The target was an antibiotic biosynthesis monooxygenase from Bifidobacterium.

Target sequence: MQTILTKCRIKPGKEALAHEWMHFLADHLEEGNATLPDEGVYIETWFLSEEPEGLWMYTYTIVDDVEVQQKQFKHSAHTIDDKHKAYMKECVDYDNIVMLKPSVTLGDYSVFGR

Starting nanobody binder, numbered sequentially along its chain: QVQLQESGGGTVQPGGSLKLSCSAAPELSISGRTMGWFRQAPGQEREFVAGIRWDGSSTYYADSVKGRFTISRDNAMNAVYLQMNSVKAEDTAVYYCAAIAGFFKSIDEEDYDYWGQGTQVTVSS

This is the structural model for those sequences.
Amino acid sequence: MQTILTKCRIKPGKEALAHEWMHFLADHLEEGNATLPDEGVYIETWFLSEEPEGLWMYTYTIVDDVEVQQKQFKHSAHTIDDKHKAYMKECVDYDNIVMLKPSVTLGDYSVFGR
Amino acid sequence: QVQLQESGGGTVQPGGSLKLSCSAAPELSISGRTMGWFRQAPGQEREFVAGIRWDGSSTYYADSVKGRFTISRDNAMNAVYLQMNSVKAEDTAVYYCAAIAGFFKSIDEEDYDYWGQGTQVTVSS
Repeated sequence: MQTILTKCRIKPGKEALAHEWMHFLADHLEEGNATLPDEGVYIETWFLSEEPEGLWMYTYTIVDDVEVQQKQFKHSAHTIDDKHKAYMKECVDYDNIVMLKPSVTLGDYSVFGR
Repeated sequence: QVQLQESGGGTVQPGGSLKLSCSAAPELSISGRTMGWFRQAPGQEREFVAGIRWDGSSTYYADSVKGRFTISRDNAMNAVYLQMNSVKAEDTAVYYCAAIAGFFKSIDEEDYDYWGQGTQVTVSS
């Protein structure tokens, strides 16, 4: 089980499309959640952040194995993932992608069992 | 338009050295991508040669080239290189540069989304 934080910059001029992308995910939560087991993903949380250099997108993921997840996503047959990939292609500035691993995690996991 | 372009191919004698370059167009940054070299000899399927992981943490090679070939990248020049040392006749092929759009490494050509047109390397005496 891995915890990963990925951040990437949104291409200049694609900010409105990136907000549309997040609305698309929010409008299709049930369908989107159904894709996660095939990728071994437990939680996937998306954030948009306005920063001095531009609009950034942060993705917090709890997953079995990030490289396996990335390969499964690439080969996904889910229709929602086709639209998701189209948004990624249009919006993501691949020059500015950073993947972070946790230094430490604190938590009271008993609250999630209730 | 071609987003990846190989150069540096040519004829080299057995035991010699050659350095291949792959330049990416400005709209296709190699930073944060898994990059790879593949090759195809006449009458053969295209095969993996060398790769460099998306996060820069490691390089990986086909067994047939380990210890002889070195992949490297220069993010500032938006370029990837293949240093070929101690070349053998079996290294004669068209060499292709390729890139993966995701955060994973792979030796499978099906996983690579962007491809160059290839550069010929001929090893002959």

All structures and binding effects described here were computed, and none was measured.

## Candidate 1

The combination of K105S, E110D and D111L was disfavored by the calculation. In the parent sequence, CDR3 residue Asp111 formed a salt bridge with target Lys71 and hydrogen bonds with Lys74 and His75, whereas binder Lys105 and Glu110 only grazed the target. The candidate had no reliable pose. Replacing a carboxylate with leucine beside a basic helix was a plausible cause, although it was not tested alone.

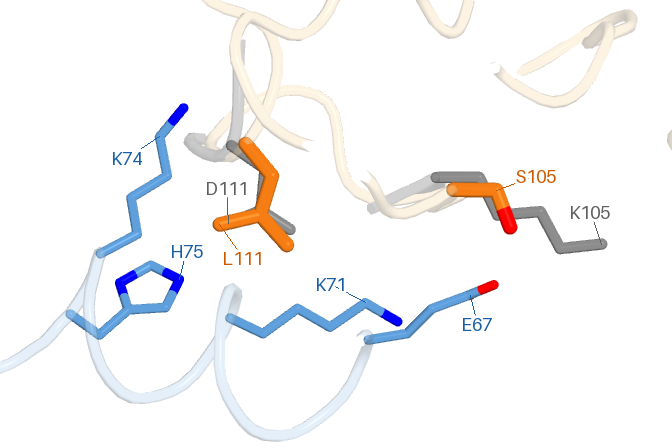
D111L and K105S are shown with target Glu67, Lys71, Lys74 and His75, with old side chains in gray, new ones in orange and target residues in blue. Only one of the repeated predictions is pictured each time, with dashes for its possible hydrogen bonds; a bond that most other predictions lack is treated as absent in the text.

## Candidate 2

K105R left the calculated outcome essentially unchanged. Binder Lys105 had scarcely reached target Glu67, and arginine kept the positive charge while making a backbone hydrogen bond to that residue. The contact brought no evident benefit, and the parent sequence was retained.

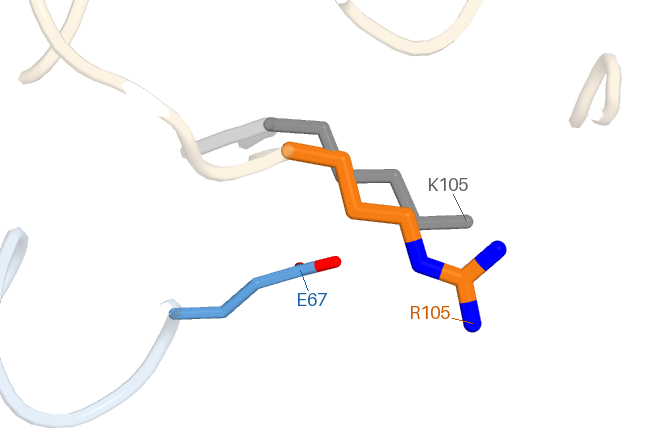
K105R is shown with target Glu67.

## Candidate 3

The calculation disfavored S29H, R53H, G102T and D111E together. Binder Ser29 and Gly102 had made only marginal contacts, but Arg53 in CDR2 had paired with target Glu67, and Asp111 with Lys71. Histidine is mostly uncharged and glutamate reaches farther than aspartate, so either pairing could have been disturbed. No dependable pose was available to distinguish these possibilities.

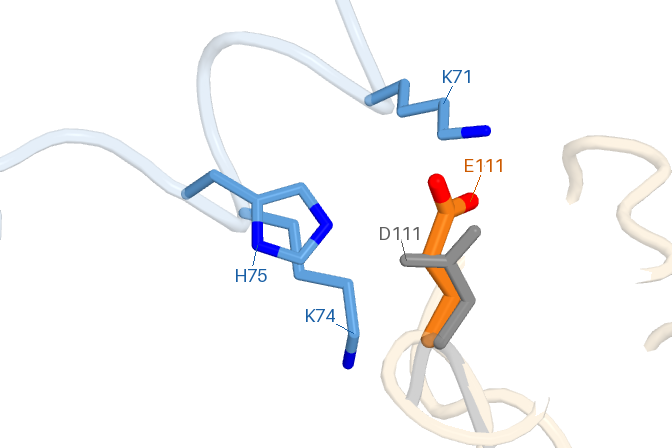
D111E, laid onto the parent pose, is shown with target Lys71, Lys74 and His75.

## Candidate 4

F104W with D113E was disfavored by the calculation. Binder Phe104 had lain against Glu67, Gln70, Lys71 and Lys74 of the target helix, and Asp113 had formed a salt bridge with Lys74. Both mutations preserved chemical character but added size, and the binder could no longer be placed with confidence. The fit along this helix may therefore have depended on shape as well as chemistry.

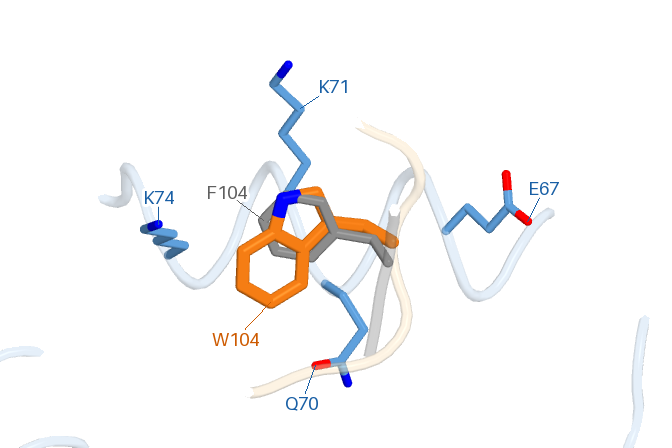
F104W is shown with target Glu67, Gln70, Lys71 and Lys74.

## Candidate 5

G102F, in CDR3, was favored by the calculation. Glycine, which has no side chain, had only brushed target Gln70, whereas the new ring packed against Gln70, Phe73 and Lys74. It probably covered an unused patch formed by an aromatic ring and the aliphatic parts of polar side chains. This candidate became the parent sequence.

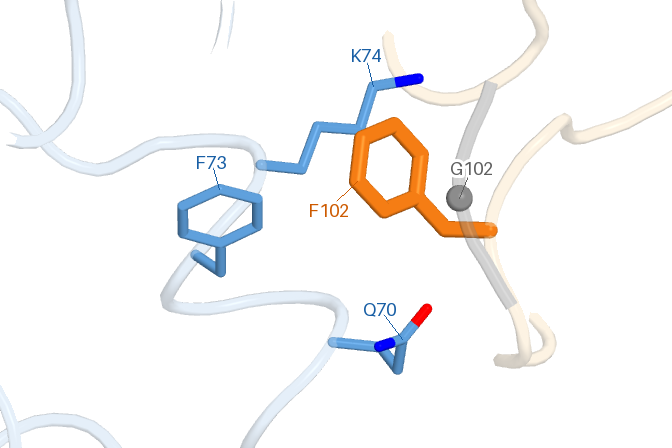
G102F is shown with target Gln70, Phe73 and Lys74.

## Candidate 6

S29G, R33M, D55M and F103K were jointly and strongly disfavored by the calculation. In CDR1, Ser29 had hydrogen-bonded to target Asp95 and Arg33 to the backbone of target Tyr94, while Asp55 in CDR2 had paired with target Lys101. Binder Phe103 had packed against target Gln70, Ile97 and Met99. No reliable pose remained. A charged lysine would be expected to suit that largely nonpolar site poorly, though the lost polar groups could also have mattered.

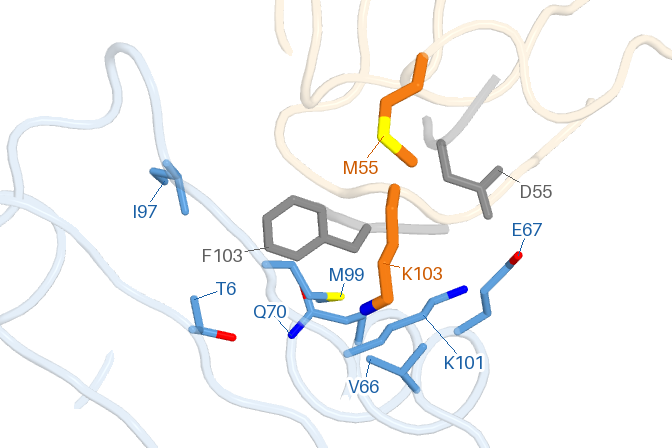
F103K and D55M, laid onto the parent pose, are shown with target residues including Gln70, Ile97, Met99 and Lys101.

## Candidate 7

The set F103W, F104L, E110N and Y112R was disfavored by the calculation. Binder Glu110 and Tyr112 had no persistent target contacts, whereas Phe103 and Phe104 together spanned the target helix and the strand residues Ile97 and Met99. Enlarging one ring and removing the other may have spoiled that fit, but the predicted pose was too uncertain to show this.

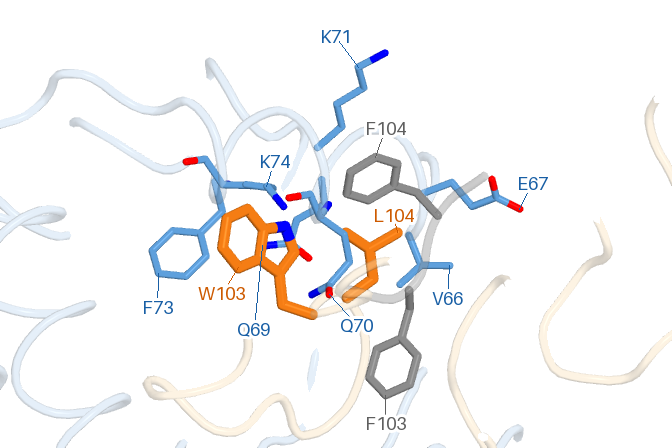
F104L and F103W, laid onto the parent pose, are shown with target residues including Glu67, Gln70, Lys71 and Lys74.

## Candidate 8

The calculation favored A101M combined with K105R. Binder Ala101 had made no stable contact, and the longer methionine reached the ring of target Tyr94. Arg105 kept the backbone hydrogen bond to target Glu67 that Lys105 made in this parent, adding packing and a salt bridge. Meanwhile, binder Trp54 lost its contact with target Met99. The earlier neutral result for K105R hinted at a contribution from methionine, but the background had since changed. Both mutations were carried forward.

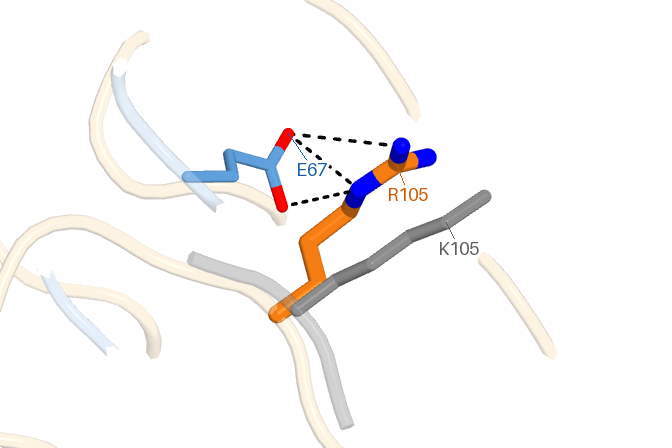
K105R is shown with target Glu67.

## Candidate 9

A candidate carrying S29K, R33L, F103L and D113W was heavily disfavored by the calculation. Binder Ser29 and Arg33 had rested against target Asp95 and Tyr94, respectively. Leucine offered less surface than Phe103 for covering target Ile97 and Met99, and tryptophan could not reproduce the salt bridge from Asp113 to target Lys74. These CDR3 losses were plausible causes, though no trustworthy pose was obtained.

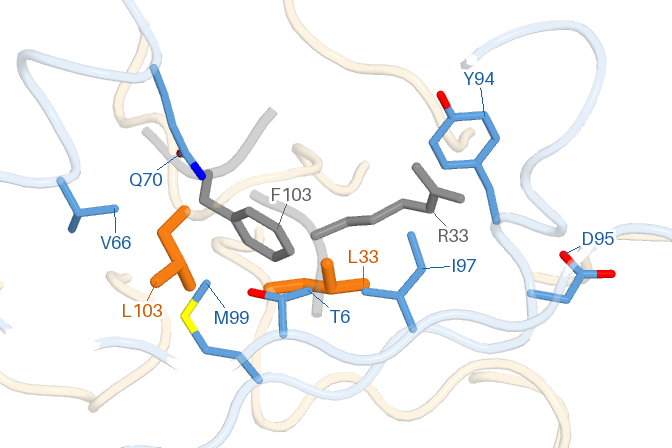
F103L and R33L are shown with target residues including Gln70, Tyr94, Asp95, Ile97 and Met99.

## Candidate 10

L28Y, I30S and I100L were favored by the calculation as a group. None of the original residues had a lasting target contact, and of the replacements only Tyr28 in CDR1 gained one, packing against target Asp95. Elsewhere, binder Trp54 regained target Met99 and binder Asp55 paired with target Lys101, while Arg33 stopped packing against target Tyr94. The benefit could have come from the larger aromatic side chain or from a resettling of the loops. All three mutations entered the parent sequence.

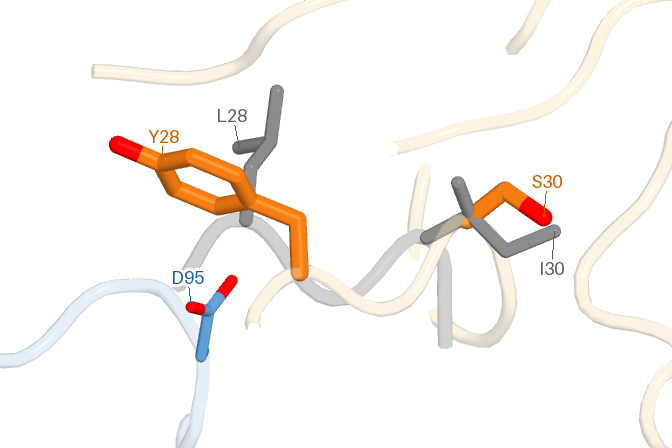
L28Y and I30S are shown with target Asp95.

## Candidate 11

On its own, R33L was disfavored by the calculation. Binder Arg33 had hydrogen-bonded to the backbone of target Tyr94 and formed a salt bridge with Asp95, but leucine made no consistent contact. Binder Ser29 gained a backbone hydrogen bond to target Asp95 and Leu100 packed against target Lys74, while the Asp55 salt bridge disappeared. In this background, the new contacts apparently did not compensate for the lost polar ones.

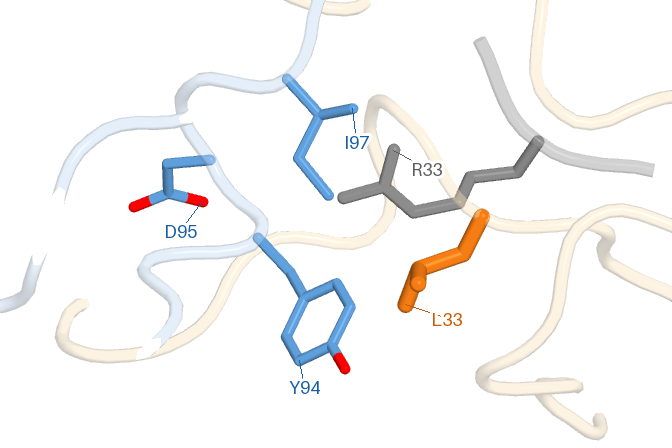
R33L is shown with target Tyr94, Asp95 and Ile97.

## Candidate 12

The calculation was largely indifferent to R53L. Binder Arg53 had formed a salt bridge with target Glu67 but also sat near the like charge of target Lys101, so removing an attraction and a repulsion together may have evened out. Leucine hardly reached Glu67. Binder Ser29, Arg33 and Leu100 gained contacts, while Trp54 and Asp55 lost theirs with target Val66 and Lys101, respectively. The mutation was not retained.

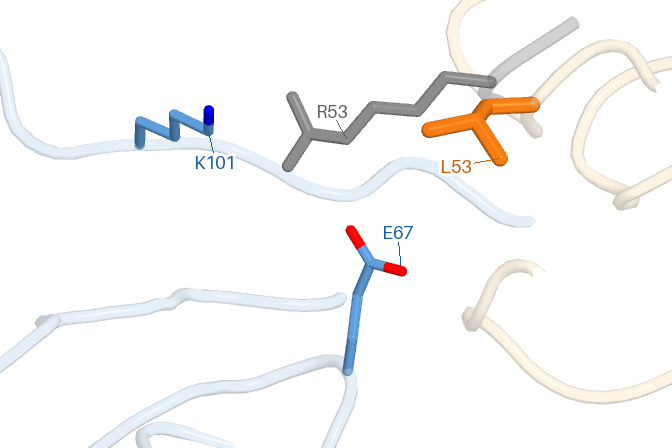
R53L is shown with target Glu67 and Lys101.

## Candidate 13

F104L paired with R105K was strongly disfavored by the calculation, and no reliable pose emerged. The mutations removed the Phe104 ring from the target helix and the arginine that had bridged to target Glu67. Because earlier parents had tolerated Lys105, suspicion fell mainly on leucine, which offers a smaller, nonplanar surface to the helix side chains.

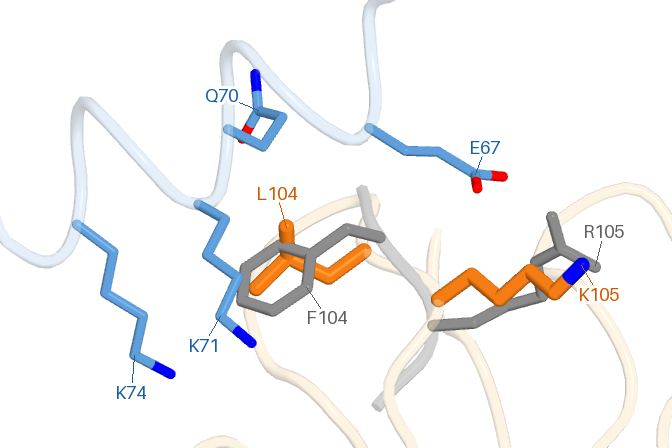
F104L and R105K are shown with target Glu67, Gln70, Lys71 and Lys74.

## Candidate 14

The calculation strongly disfavored W54V, F102W, F104I and D113E in combination. Binder Trp54 had covered target Val66, Glu67 and Met99, while Phe102 and Phe104 had lined the helix and Asp113 had paired with target Lys74. Two aromatic residues became small branched ones, and the other two side chains grew. The pose became uncertain, perhaps because hydrophobicity and charge could not substitute for matching shape.

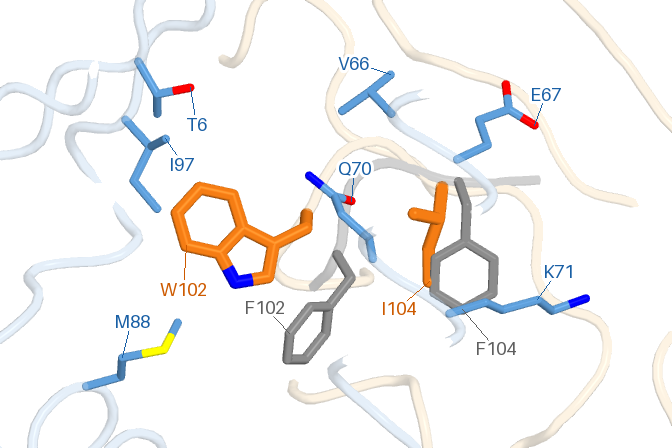
F104I and F102W are shown with target residues including Glu67, Gln70 and Lys71.

## Candidate 15

Together, F103L, F104W, D111G and D113Y were sharply disfavored by the calculation. The candidate resized both central phenylalanines and removed the carboxylates of binder Asp111 and Asp113, which had engaged target His75 and Lys74, respectively. With packing and polar contacts altered at once and no credible pose, the effect could not be assigned to one position.

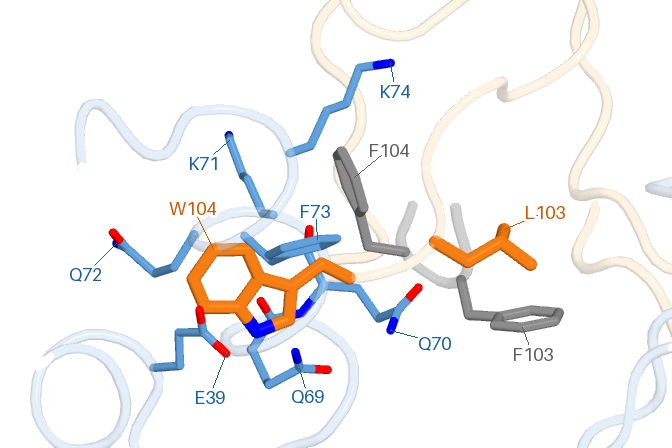
F104W and F103L, laid onto the parent pose, are shown with target residues including Gln70, Lys71, Phe73 and Lys74.

## Candidate 16

Y28N, R33W, F102K and F103Q were markedly disfavored by the calculation. Binder Tyr28 and Arg33 had engaged the target loop at Tyr94 and Asp95, while Phe102 and Phe103 had covered target Phe73, Ile97 and Met99. The candidate lacked a reliable pose. Polar replacements for the phenylalanines probably matched these nonpolar surfaces poorly, and Lys102 may also have been repelled by target Lys74.

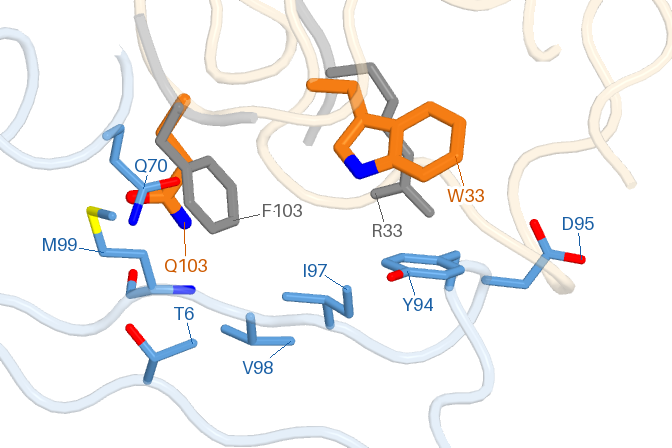
F103Q and R33W, laid onto the parent pose, are shown with target residues including Gln70, Tyr94, Asp95, Ile97 and Met99.

## Candidate 17

The combination of R33L, T34V, R53L and F104Y was favored by the calculation. Tyr104 preserved the phenylalanine's packing along the target helix and added a hydrogen bond to His75, as its hydroxyl would allow. Leu33 exchanged the arginine's polar contacts for packing against target Tyr94. Leu53 gave up both the attraction to target Glu67 and the proximity to Lys101, and binder position 34 remained out of contact.

Elsewhere, binder Ser30 gained a backbone hydrogen bond to target Asp95 and Leu100 packed against target Lys74, while the Trp54 contact with target Val66 and the Asp55 salt bridge were lost. Since R33L alone had been disfavored and R53L neutral, Tyr104 was a plausible contributor, but Val34 or cooperation among the mutations could not be excluded. All four were carried forward.

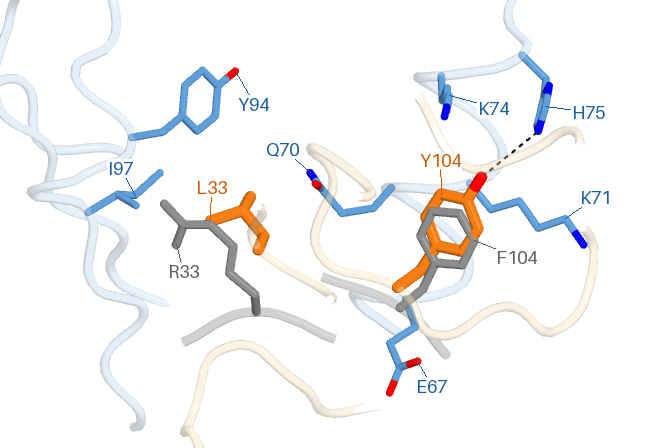
F104Y and R33L are shown with target residues including Gln70, Lys71, Lys74, His75 and Tyr94.

## Candidate 18

S30N with D113L was strongly disfavored by the calculation. Binder Ser30 had packed against target Asp95 and hydrogen-bonded to it, and Asp113 had kept its salt bridge with target Lys74. Asparagine may have been too large for the close serine contact, and leucine could not pair with a charge. The uncertain pose left both explanations open.

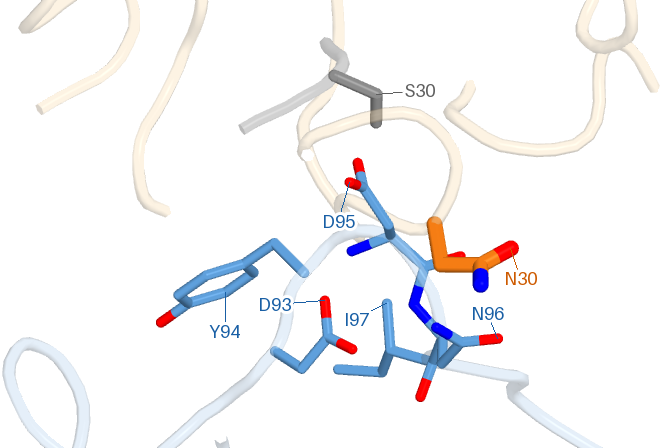
S30N, laid onto the parent pose, is shown with target Asp93, Tyr94, Asp95, Asn96 and Ile97.

## Candidate 19

The calculation heavily disfavored S30N, L33Y, F102V and D113R together. Larger residues replaced binder Ser30 and Leu33 at the target's Tyr94–Asp95 loop, and valine replaced the ring that had packed against target Phe73 and Lys74. Reversing the charge at binder position 113 would also be expected to repel Lys74. No dependable pose was found, and the parent sequence was kept.

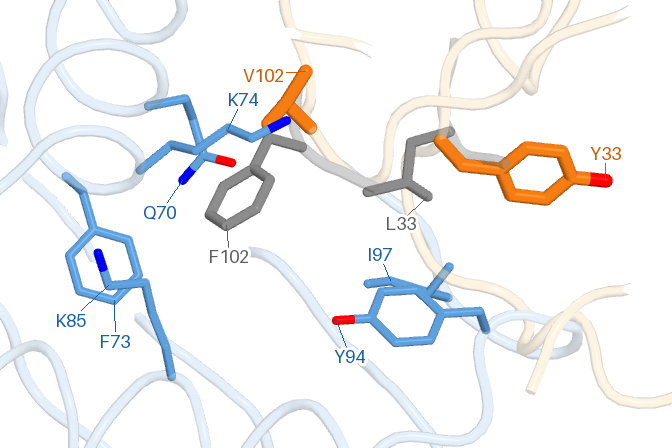
F102V and L33Y, laid onto the parent pose, are shown with target residues including Phe73, Lys74 and Tyr94.

## Final design

Candidate 17 was the best overall, with a confidently predicted interface, and the calculation strongly favored it over the starting nanobody. It carried L28Y, I30S, R33L, T34V, R53L, I100L, A101M, G102F, F104Y and K105R.

Final sequence: QVQLQESGGGTVQPGGSLKLSCSAAPEYSSSGLVMGWFRQAPGQEREFVAGILWDGSSTYYADSVKGRFTISRDNAMNAVYLQMNSVKAEDTAVYYCAALMFFYRSIDEEDYDYWGQGTQVTVSS

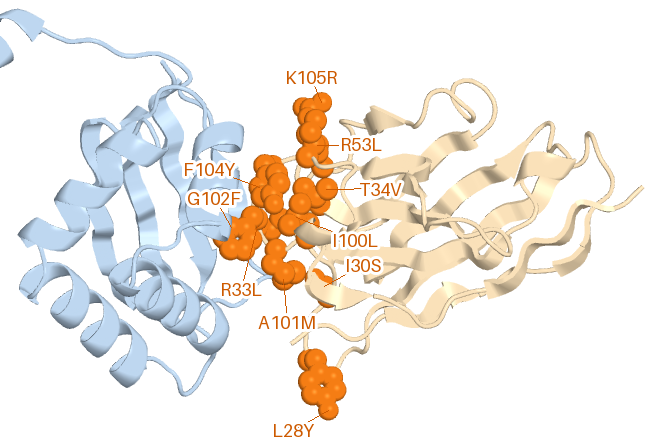
The final complex is shown with the target in pale blue, the binder in pale orange and side chains that differ from the start as orange spheres.

## What the predictions favored

The predictions favored an aromatic CDR3 core. Binder Phe102 lay against target Phe73 and Lys74, Phe103 against Gln70, Ile97 and Met99, and Tyr104 along the helix from Glu67 to His75. Of these, only Phe102 was shown to help as a single mutation. Binder Trp54 and Leu100 extended the packing to target Met99 and Lys74, respectively.

Around this core, the favored designs placed complementary polar groups, with binder Arg105 at target Glu67, Asp111 at Lys74 and His75, and Asp113 at Lys74. At the target's Tyr94–Asp95 loop, the best design used a small hydrogen-bonding residue, Ser30, and the nonpolar Leu33 and Met101. Leucine at binder position 33 depended on accompanying mutations, whereas the Arg53 salt bridge appeared dispensable.

The predictions argued against tryptophan, aliphatic or strongly polar replacements at binder positions 102 to 104, against changing Asp111 or Asp113 even to glutamate, and against asparagine at position 30. These changes were only tested alongside others, so each warning remained an inference. Overall, the calculation favored covering unused target surface while preserving six-membered aromatic rings in the core and aspartates beside the basic end of the helix.